The target is the doublecortin domain of mouse retinitis pigmentosa 1-like 1 protein: KKITFLKRGDPQFAGVRLAVHQRTFKTFSSLMDELSQRMPLSFGVRSVTTPRGLHGLSALEQLQDGGCYLCSDRKPPKTSREPGR

The starting binder is an antibody Fv: VH: EVQLLESGGGLVQPGGSLRLSCAASGFTISDDYMSWVRQAPGKGLEWVSSINPGDGSTYYADSVKGRFTISRDNSKNTLYLQMNSLRAEDTAVYYCARRRPFYYGPLGGMDVWGQGTTVTVSS VL: QAVLTQPASLSASPGASASLTCTLRSGFSVGQYYMYWYQQKPGSPPQYLLRYFTDSVKQQGSGVPSRFSGSKDASANAGILLISGLQSEDEADYYCMIYHLGKYVFGGGTKLTVL

Predicted starting complex, target first:
Amino acid sequence: KKITFLKRGDPQFAGVRLAVHQRTFKTFSSLMDELSQRMPLSFGVRSVTTPRGLHGLSALEQLQDGGCYLCSDRKPPKTSREPGR
Amino acid sequence: EVQLLESGGGLVQPGGSLRLSCAASGFTISDDYMSWVRQAPGKGLEWVSSINPGDGSTYYADSVKGRFTISRDNSKNTLYLQMNSLRAEDTAVYYCARRRPFYYGPLGGMDVWGQGTTVTVSS
Amino acid sequence: QAVLTQPASLSASPGASASLTCTLRSGFSVGQYYMYWYQQKPGSPPQYLLRYFTDSVKQQGSGVPSRFSGSKDASANAGILLISGLQSEDEADYYCMIYHLGKYVFGGGTKLTVL
């Protein structure tokens, strides 16, 4: 799957295009860590949502080929050890 | 105090095998990204392998893929690097290093390194 | 393949500034990565200095003096480590690094000599 990830609220940031498949990312958490390395967010990517921001994603199978999703550092962790998905 | 201590280095012939250990204290290794980084004499740093927190997904540099295996034993809080089919170019000081996930806050980089263990592969 | 290139050596006087460059291979944009910097003194492991994405998104390593700072030169596709007010203890090897698709990519390192 080729997926585009945008930074929520920052239309000047070009976004991150990634090939998402089992060879590149085995878990949603590993995708979240890659996105955190590739977006200018001090606390990393804490949520990935559909384009209007209405529905959060937590699993790789929820991503559609050619899809476009928003990344945000919002959503404070309920615990300090809860990994992103 | 957070510490990493490597051991298991030594002199080995080409084609031989060696297992490195990295004992961690002051933190739980399964919570963090753990890596092996090596440095040949007089040369720069080269990332070798990493293991991810949680599920333990592993990654390898192309130069070692198929020959080296990273693993951890969470009950001993210890990281391992099994090195098989060793070559002269594997001669280096091997460091283990830790990087924390972003969800621990604005932590960055490989912020804890061990003192290194020396592997010498000589024909 | 992502590749980071650093000059092999650099010299500067005590009290002056040194600007260490780390150039990312064309085909990759420096503006899309955190740039990480490490210092290594002879006989010691590397130490994390700082990371830089933008002026508002950056992080100083614990205990790292504020005279160390990061920046980027978009036109050269490079990260920059600036060391101001150079002191003799700043004489060391300096490495840049990025994280790319599960792999860590280090530059070749720059030996800084303080004369």

Numbering is sequential along each chain. Binder residues are marked heavy or light, and all others belong to the target.

The site centres on a helix carrying Ser30, the acidic Asp33 and Glu34, then Gln37 and Arg38. One flanking loop runs from Thr24 to Thr27, the other from Met39 to Gly44. The light chain initially covers the end of the helix and the following loop, while the heavy chain reaches Thr27, Asp33 and the surface around Phe43. Nothing here is measured in a lab: structures are predicted, and each effect is judged from the computed interface.

Q: What happens in trial 1, with lysine in place of heavy Phe102, leucine in place of heavy Pro106 and asparagine in place of light Tyr99?

A: Predicted binding is unchanged, so the starting design remains the current lead. Both heavy mutations give up contact with Phe43, and light Asn99 keeps Gln37 but loses Glu34. Heavy Lys102 forms a salt bridge with Asp33 as heavy Arg99 loses its own, so the target's acid simply changes partners.

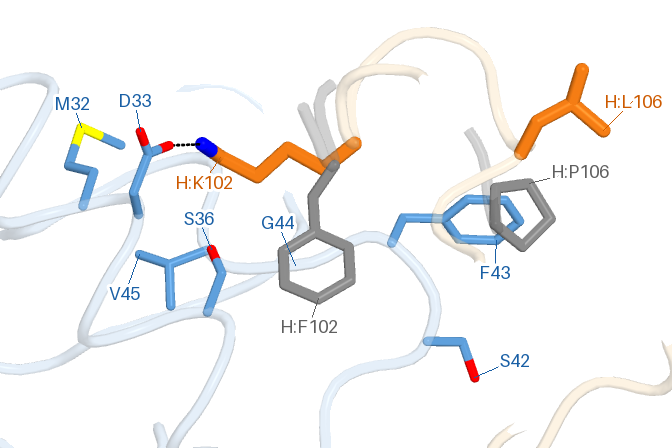
Lysine in place of heavy Phe102 and leucine in place of heavy Pro106 near Asp33 and Phe43, with old side chains gray, new ones orange and target residues blue. Dashes in these pictures mark polar contacts in a single prediction; the text counts only contacts that most of the models share.

Q: Trial 2 puts histidine in place of both heavy Tyr33 and heavy Asp55, and leucine in place of light Phe53. How does it fare?

A: Predicted binding is greatly reduced, and the antibody can no longer be placed reliably on the target. Originally, heavy Tyr33 rests against Asp33, heavy Asp55 against Thr27, and light Phe53 across Arg38, Met39 and Pro40. Losing that broad aromatic cover may matter, but the three effects cannot be separated.

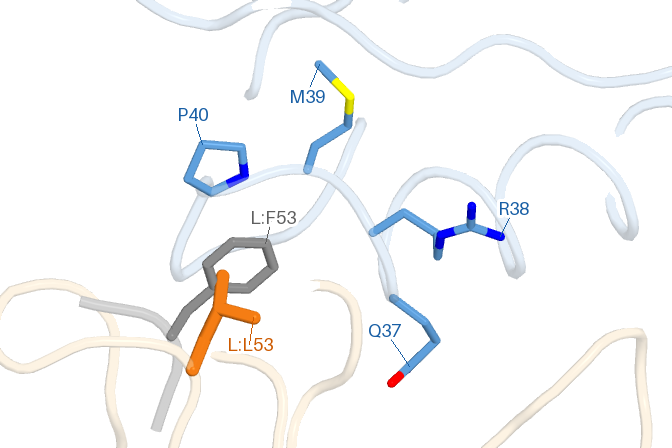
Leucine in place of light Phe53, beside Arg38, Met39 and Pro40.

Q: What does tyrosine in place of heavy Asn52 do in trial 3?

A: It reduces predicted binding. The asparagine only grazes Ser30, whereas the tyrosine lies against it and hydrogen-bonds to Asp33. However, heavy Asp55 loses Thr27 and heavy Phe102 loses Gln37, so accommodating the ring may cost more than it gains in this setting.

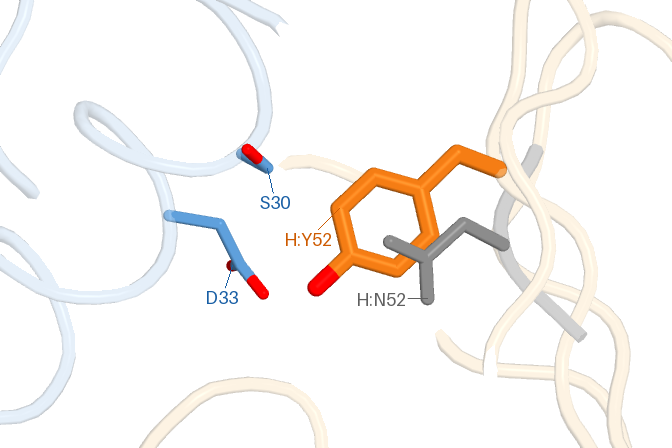
Tyrosine in place of heavy Asn52, with Ser30 and Asp33.

Q: Trial 4 has tyrosine in place of heavy Asp31 and asparagine in place of light Ser56. What follows?

A: There is no change in predicted binding. Heavy Tyr31 reaches Pro83 in the target's tail, where the aspartate had no lasting partner, and light residue 56 stays at the fringe of Ser42. Heavy Tyr103 meanwhile releases Pro83, which suggests an exchange of contacts with little net gain.

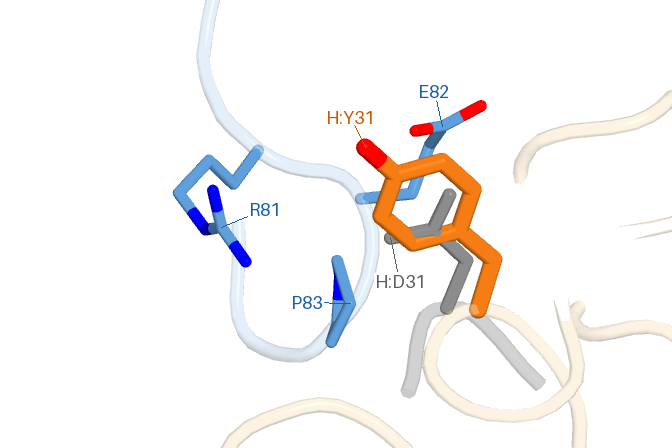
Tyrosine in place of heavy Asp31, near Arg81, Glu82 and Pro83.

Q: What comes of trial 5, with asparagine in place of both heavy Arg99 and light Gln32, and histidine in place of light Tyr99?

A: Predicted binding stays about level, although the antibody shifts position. The heavy Arg99 salt bridge to Asp33 disappears and light His99 loses Glu34, perhaps offset by new hydrogen bonds from heavy Tyr104 to Ser29. Light Asn32 keeps the bond to Arg38, which uses the binder's backbone and so need not depend on the side chain.

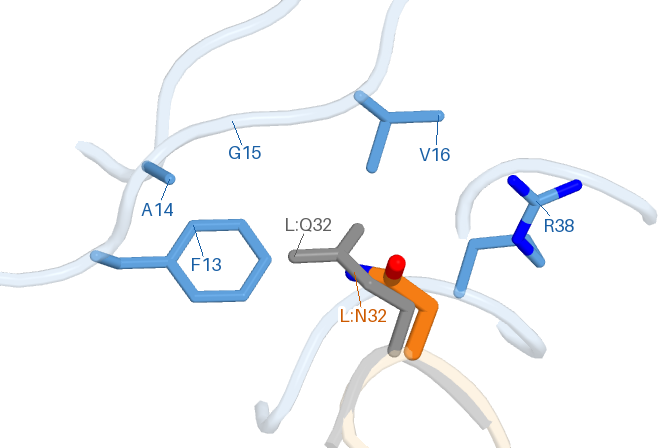
Asparagine in place of light Gln32, near Gly15 and Arg38.

Q: Trial 6 combines threonine in place of heavy Tyr33 with arginine in place of heavy Tyr103. What is the effect?

A: The pair leaves predicted binding unchanged. Heavy Thr33 no longer reaches Asp33, which also loses its salt bridge but gains a hydrogen bond from heavy Asn52. Heavy residue 103 trades contact with Glu82 and Pro83 for a bond from its backbone to Arg46. These shifts may roughly cancel.

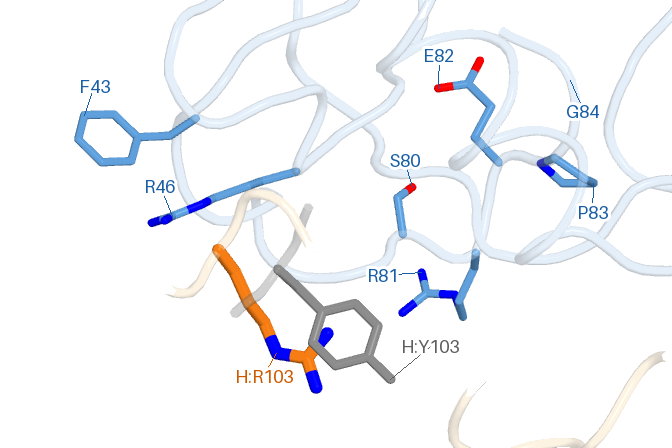
Arginine in place of heavy Tyr103, with Arg46, Glu82 and Pro83.

Q: How does trial 7 turn out, with alanine in place of heavy Ser57 and glutamate in place of light Tyr33?

A: Predicted binding is reduced. Heavy Ala57 settles against Lys26, which the serine only skims, and light Glu33 makes a salt bridge with Arg38. Yet the tyrosine's contact with Arg38 is gone, as are the hydrogen bonds from light Gln32 to Arg38 and light Tyr34 to Leu41. A charge pair may be poor compensation for that ring and its neighbouring bonds.

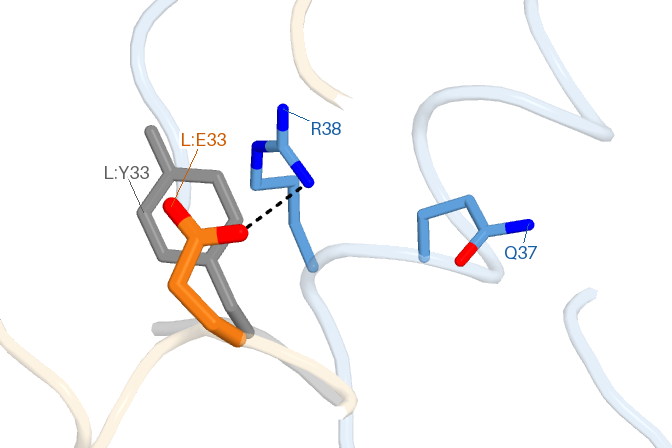
Glutamate in place of light Tyr33, beside Gln37 and Arg38.

Q: Trial 8 puts aspartate in place of both heavy Tyr104 and light His100. What results?

A: The result is reduced predicted binding. Heavy residue 104 has no consistent partner in either form. Light His100 lightly brushes Glu34 and Arg38, and the aspartate pairs with Arg38 while bringing its negative charge close to Glu34. Repulsion plausibly outweighs the salt bridge, though the heavy mutation could contribute.

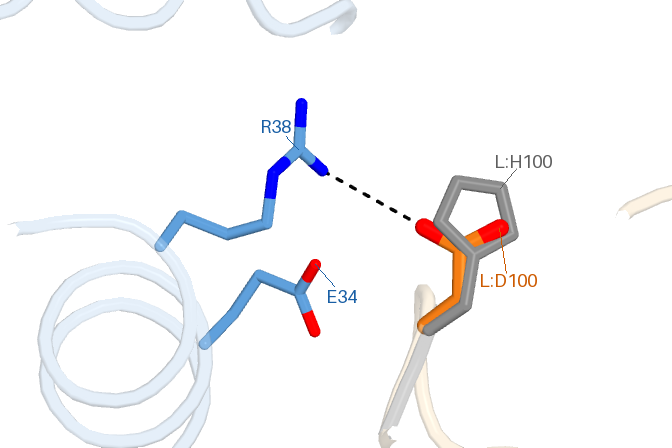
Aspartate in place of light His100, with Glu34 and Arg38.

Q: What about trial 9, with aspartate in place of light His100 and proline in place of light Leu101?

A: Predicted binding is again reduced. Light Asp100 makes no lasting contact this time. Light Pro101 still touches Glu34 but loses the leucine's contact with Phe25 and its backbone hydrogen bond to Glu34, as expected of a residue lacking an amide hydrogen. The backbone bond between light Tyr34 and Gln37 also goes. Either mutation could be responsible.

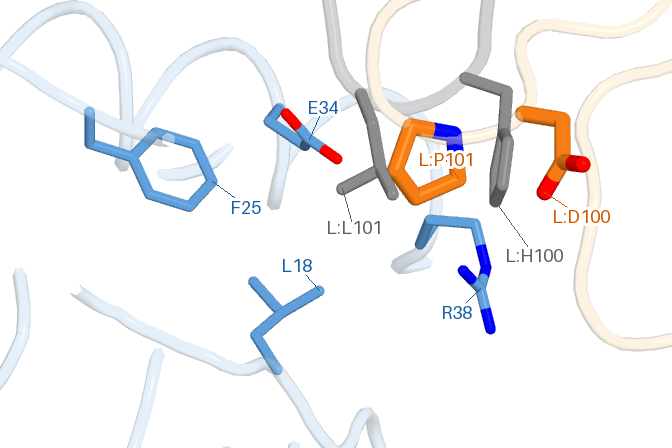
Proline in place of light Leu101 and aspartate in place of light His100, near Phe25, Glu34 and Arg38.

Q: Trial 10 has tyrosine in place of heavy Asn52, asparagine in place of heavy Leu107 and threonine in place of light Gly102. What follows?

A: Predicted binding is improved, and all three mutations enter the current lead. Where the glycine hardly meets Glu34, light Thr102 bonds to it through its backbone and leans on Phe25. Heavy Tyr52 rests against Ser30, heavy Tyr59 gains hydrogen bonds to Ser30 and the Lys26 backbone, and heavy residue 107 remains without a regular partner. Firmer contact around Phe25 and Lys26 is a plausible cause, but no single mutation can be credited.

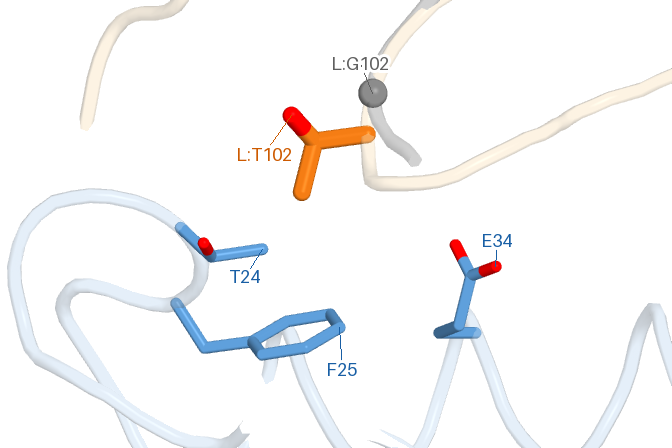
Threonine in place of light Gly102, with Thr24, Phe25 and Glu34.

Q: What happens in trial 11, with threonine in place of heavy Phe102, phenylalanine in place of light Ser56 and tryptophan in place of light Val57?

A: Against the new lead, predicted binding is unchanged. Heavy Thr102 only skims the patch from Ser36 to Gly44 that the ring covered, and light Phe56 loses the serine's faint touch on Ser42. Light Trp57 keeps Pro40 and Leu41 and adds Ser42, possibly making up some of the lost surface.

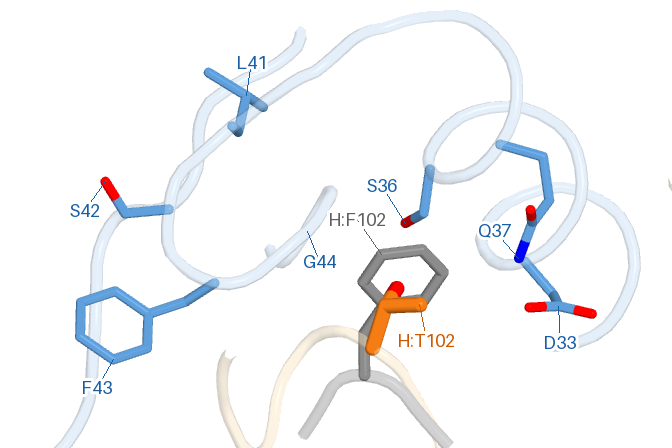
Threonine in place of heavy Phe102, near Ser36, Gln37, Phe43 and Gly44.

Q: Trial 12 puts arginine in place of heavy Tyr103 on its own. How does it fare?

A: This mutation improves predicted binding and is carried forward. By now the tyrosine has no stable contact, and the arginine merely grazes Phe43, so the contacts do not explain the gain. The level outcome of trial 6 involved a different lead and a second mutation.

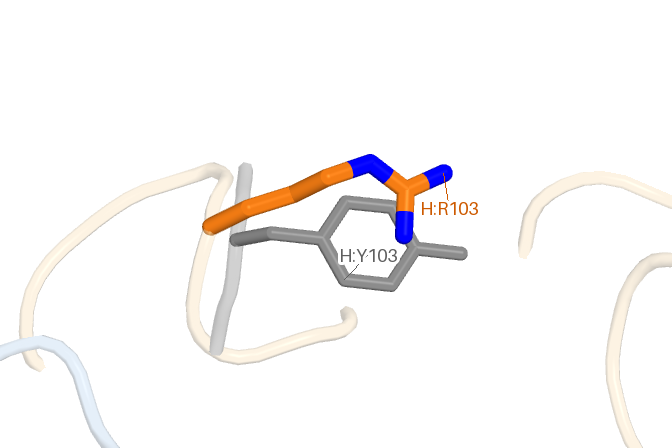
Arginine in place of heavy Tyr103, with no target residue near enough to draw.

Q: What comes of trial 13, with asparagine in place of heavy Tyr52 and serine in place of heavy Gly105?

A: Predicted binding is slightly improved, and both mutations join the current lead. The restored heavy Asn52 hydrogen-bonds to Ser30, where the ring only rested, while heavy Ser105 loses the glycine's faint contact with Ser42 and Phe43. A small polar partner may suit Ser30, but the trial does not show which mutation helps.

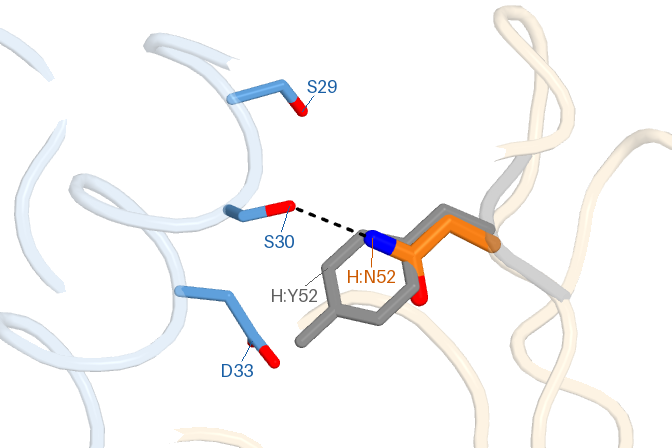
Asparagine in place of heavy Tyr52, beside Ser29, Ser30 and Asp33.

Q: What does glutamine in place of heavy Thr58 do in trial 14?

A: Predicted binding holds steady, and the current lead keeps threonine. Both residues bond to Lys26 through their own backbone, which probably explains why the swap matters little.

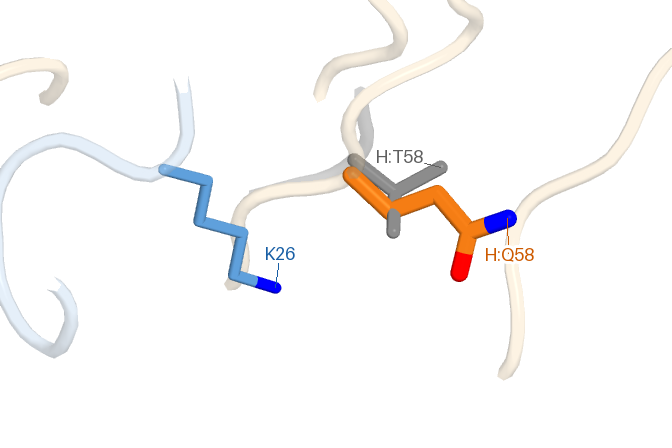
Glutamine in place of heavy Thr58, next to Lys26.

Q: Trial 15 has glutamine in place of light Tyr34. What is the effect?

A: Predicted binding is reduced. The glutamine still lies against Gln37 and keeps the backbone-to-backbone bond with it, but its side chain bonds to the backbone of Met39 instead of Leu41. The long, rigid tyrosine seems better shaped to span from the helix to that loop.

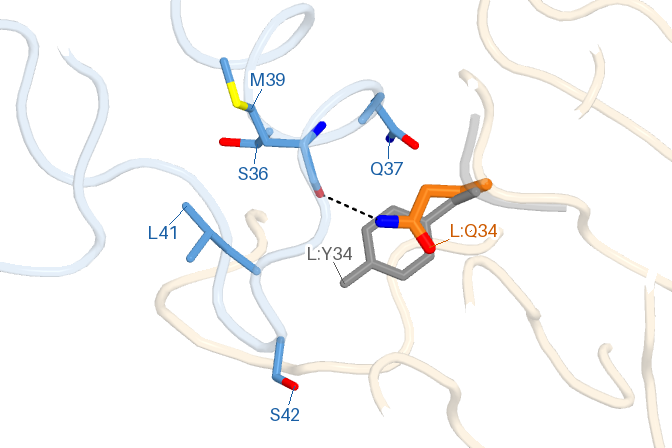
Glutamine in place of light Tyr34, with Gln37, Met39 and Leu41.

Q: How does trial 16 turn out, with only aspartate in place of light His100?

A: This mutation alone reduces predicted binding. As in trial 8, the histidine's glancing contacts give way to a salt bridge with Arg38 and a like charge beside Glu34. Heavy-chain bonds to Lys26, Thr27 and Ser30 are lost too. Every trial containing this aspartate fares worse, suggesting that an acid is ill suited so near Glu34.

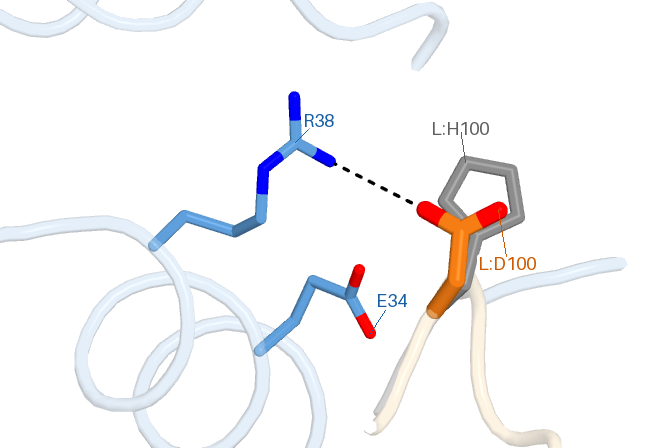
Aspartate in place of light His100, near Glu34 and Arg38.

Q: Trial 17 combines asparagine in place of heavy Ser57, leucine in place of light Tyr99 and glutamine in place of light Leu101. What results?

A: Predicted binding is unchanged, and none of the three is kept. Light Leu99 retains Gln37 but loses Asp33 and Glu34. Light Gln101 preserves the backbone bond to Glu34 while leaving Thr24 and Phe25. Heavy Asn57 may compensate: it replaces the serine's marginal contacts with hydrogen bonds to the backbone of Arg23 and Thr24, and sits against Lys26.

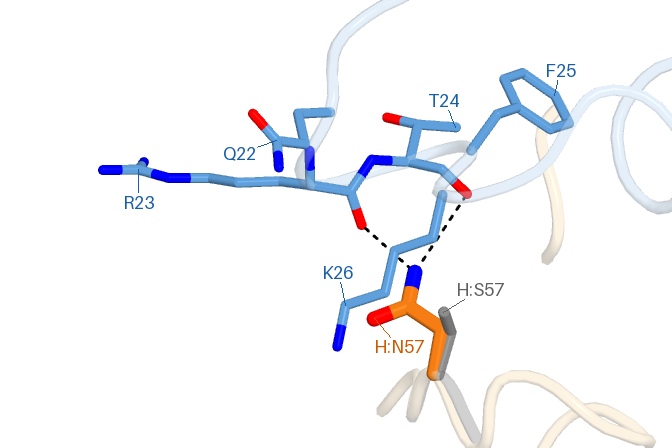
Asparagine in place of heavy Ser57 near Arg23, Thr24 and Lys26, with the old binder laid onto the new pose.

Q: What does tyrosine in place of heavy Asn52 do in trial 18?

A: It leaves predicted binding unchanged, so asparagine stays. The hydrogen bond to Ser30 becomes a ring contact, and heavy Tyr33 gains a bond to Asp33. Since the same mutation is unfavorable in trial 3, its effect appears to depend on the surrounding design.

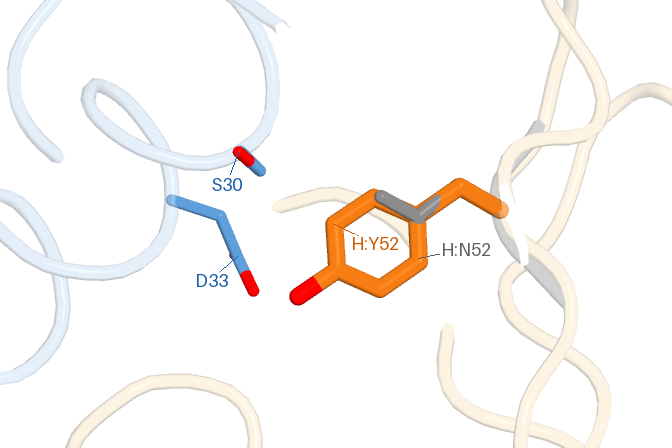
Tyrosine in place of heavy Asn52, beside Ser30 and Asp33.

The best design overall is the lead from trial 13: VH: EVQLLESGGGLVQPGGSLRLSCAASGFTISDDYMSWVRQAPGKGLEWVSSINPGDGSTYYADSVKGRFTISRDNSKNTLYLQMNSLRAEDTAVYYCARRRPFRYSPNGGMDVWGQGTTVTVSS VL: QAVLTQPASLSASPGASASLTCTLRSGFSVGQYYMYWYQQKPGSPPQYLLRYFTDSVKQQGSGVPSRFSGSKDASANAGILLISGLQSEDEADYYCMIYHLTKYVFGGGTKLTVL

It differs from the start by heavy Arg103, heavy Ser105, heavy Asn107 and light Thr102. Its predicted binding is greatly improved, and its interface is modelled with confidence.

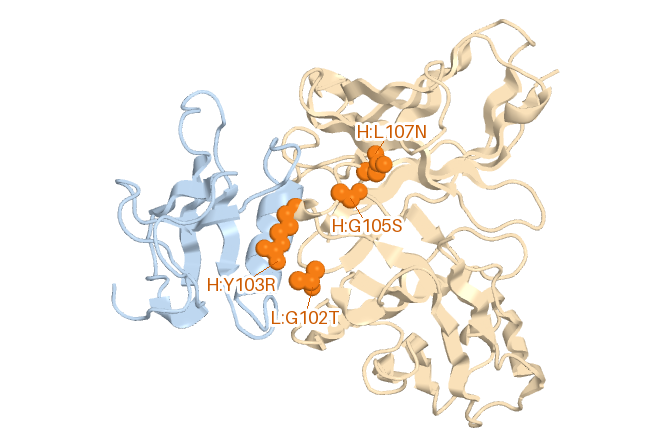
The whole final complex, with the target pale blue, the binder pale orange and side chains that differ from the start as orange spheres.

The predictions favor a binder that surrounds the end of the target's helix with aromatic side chains: light Tyr33 on Arg38, light Tyr34 and light Tyr36 on Gln37, and light Phe53 across Arg38 to Pro40. The evidence is most direct for light Tyr34, which also reaches the Leu41 backbone. Glu34 is met by backbone hydrogen bonds from light Leu101 and light Thr102, both of which also lie against Phe25.

On the heavy chain, the favored design offers hydrogen bonds to Lys26, Thr27 and Ser30 from heavy residues 52, 55, 58 and 59. Arginine is preferred over tyrosine at heavy 103, for reasons the contacts leave open. Heavy Arg99, heavy Phe102 and light Tyr99 sit in the interface, yet each can be replaced in combination with other mutations at little predicted cost.

The predictions argue against an acid at light 100 and glutamine at light 34. Less certainly, because these come with other mutations, they disfavor glutamate at light 33, leucine at light 53 and proline at light 101. A salt bridge to Arg38 appears not to be worth losing an aromatic contact or placing a negative charge beside Glu34.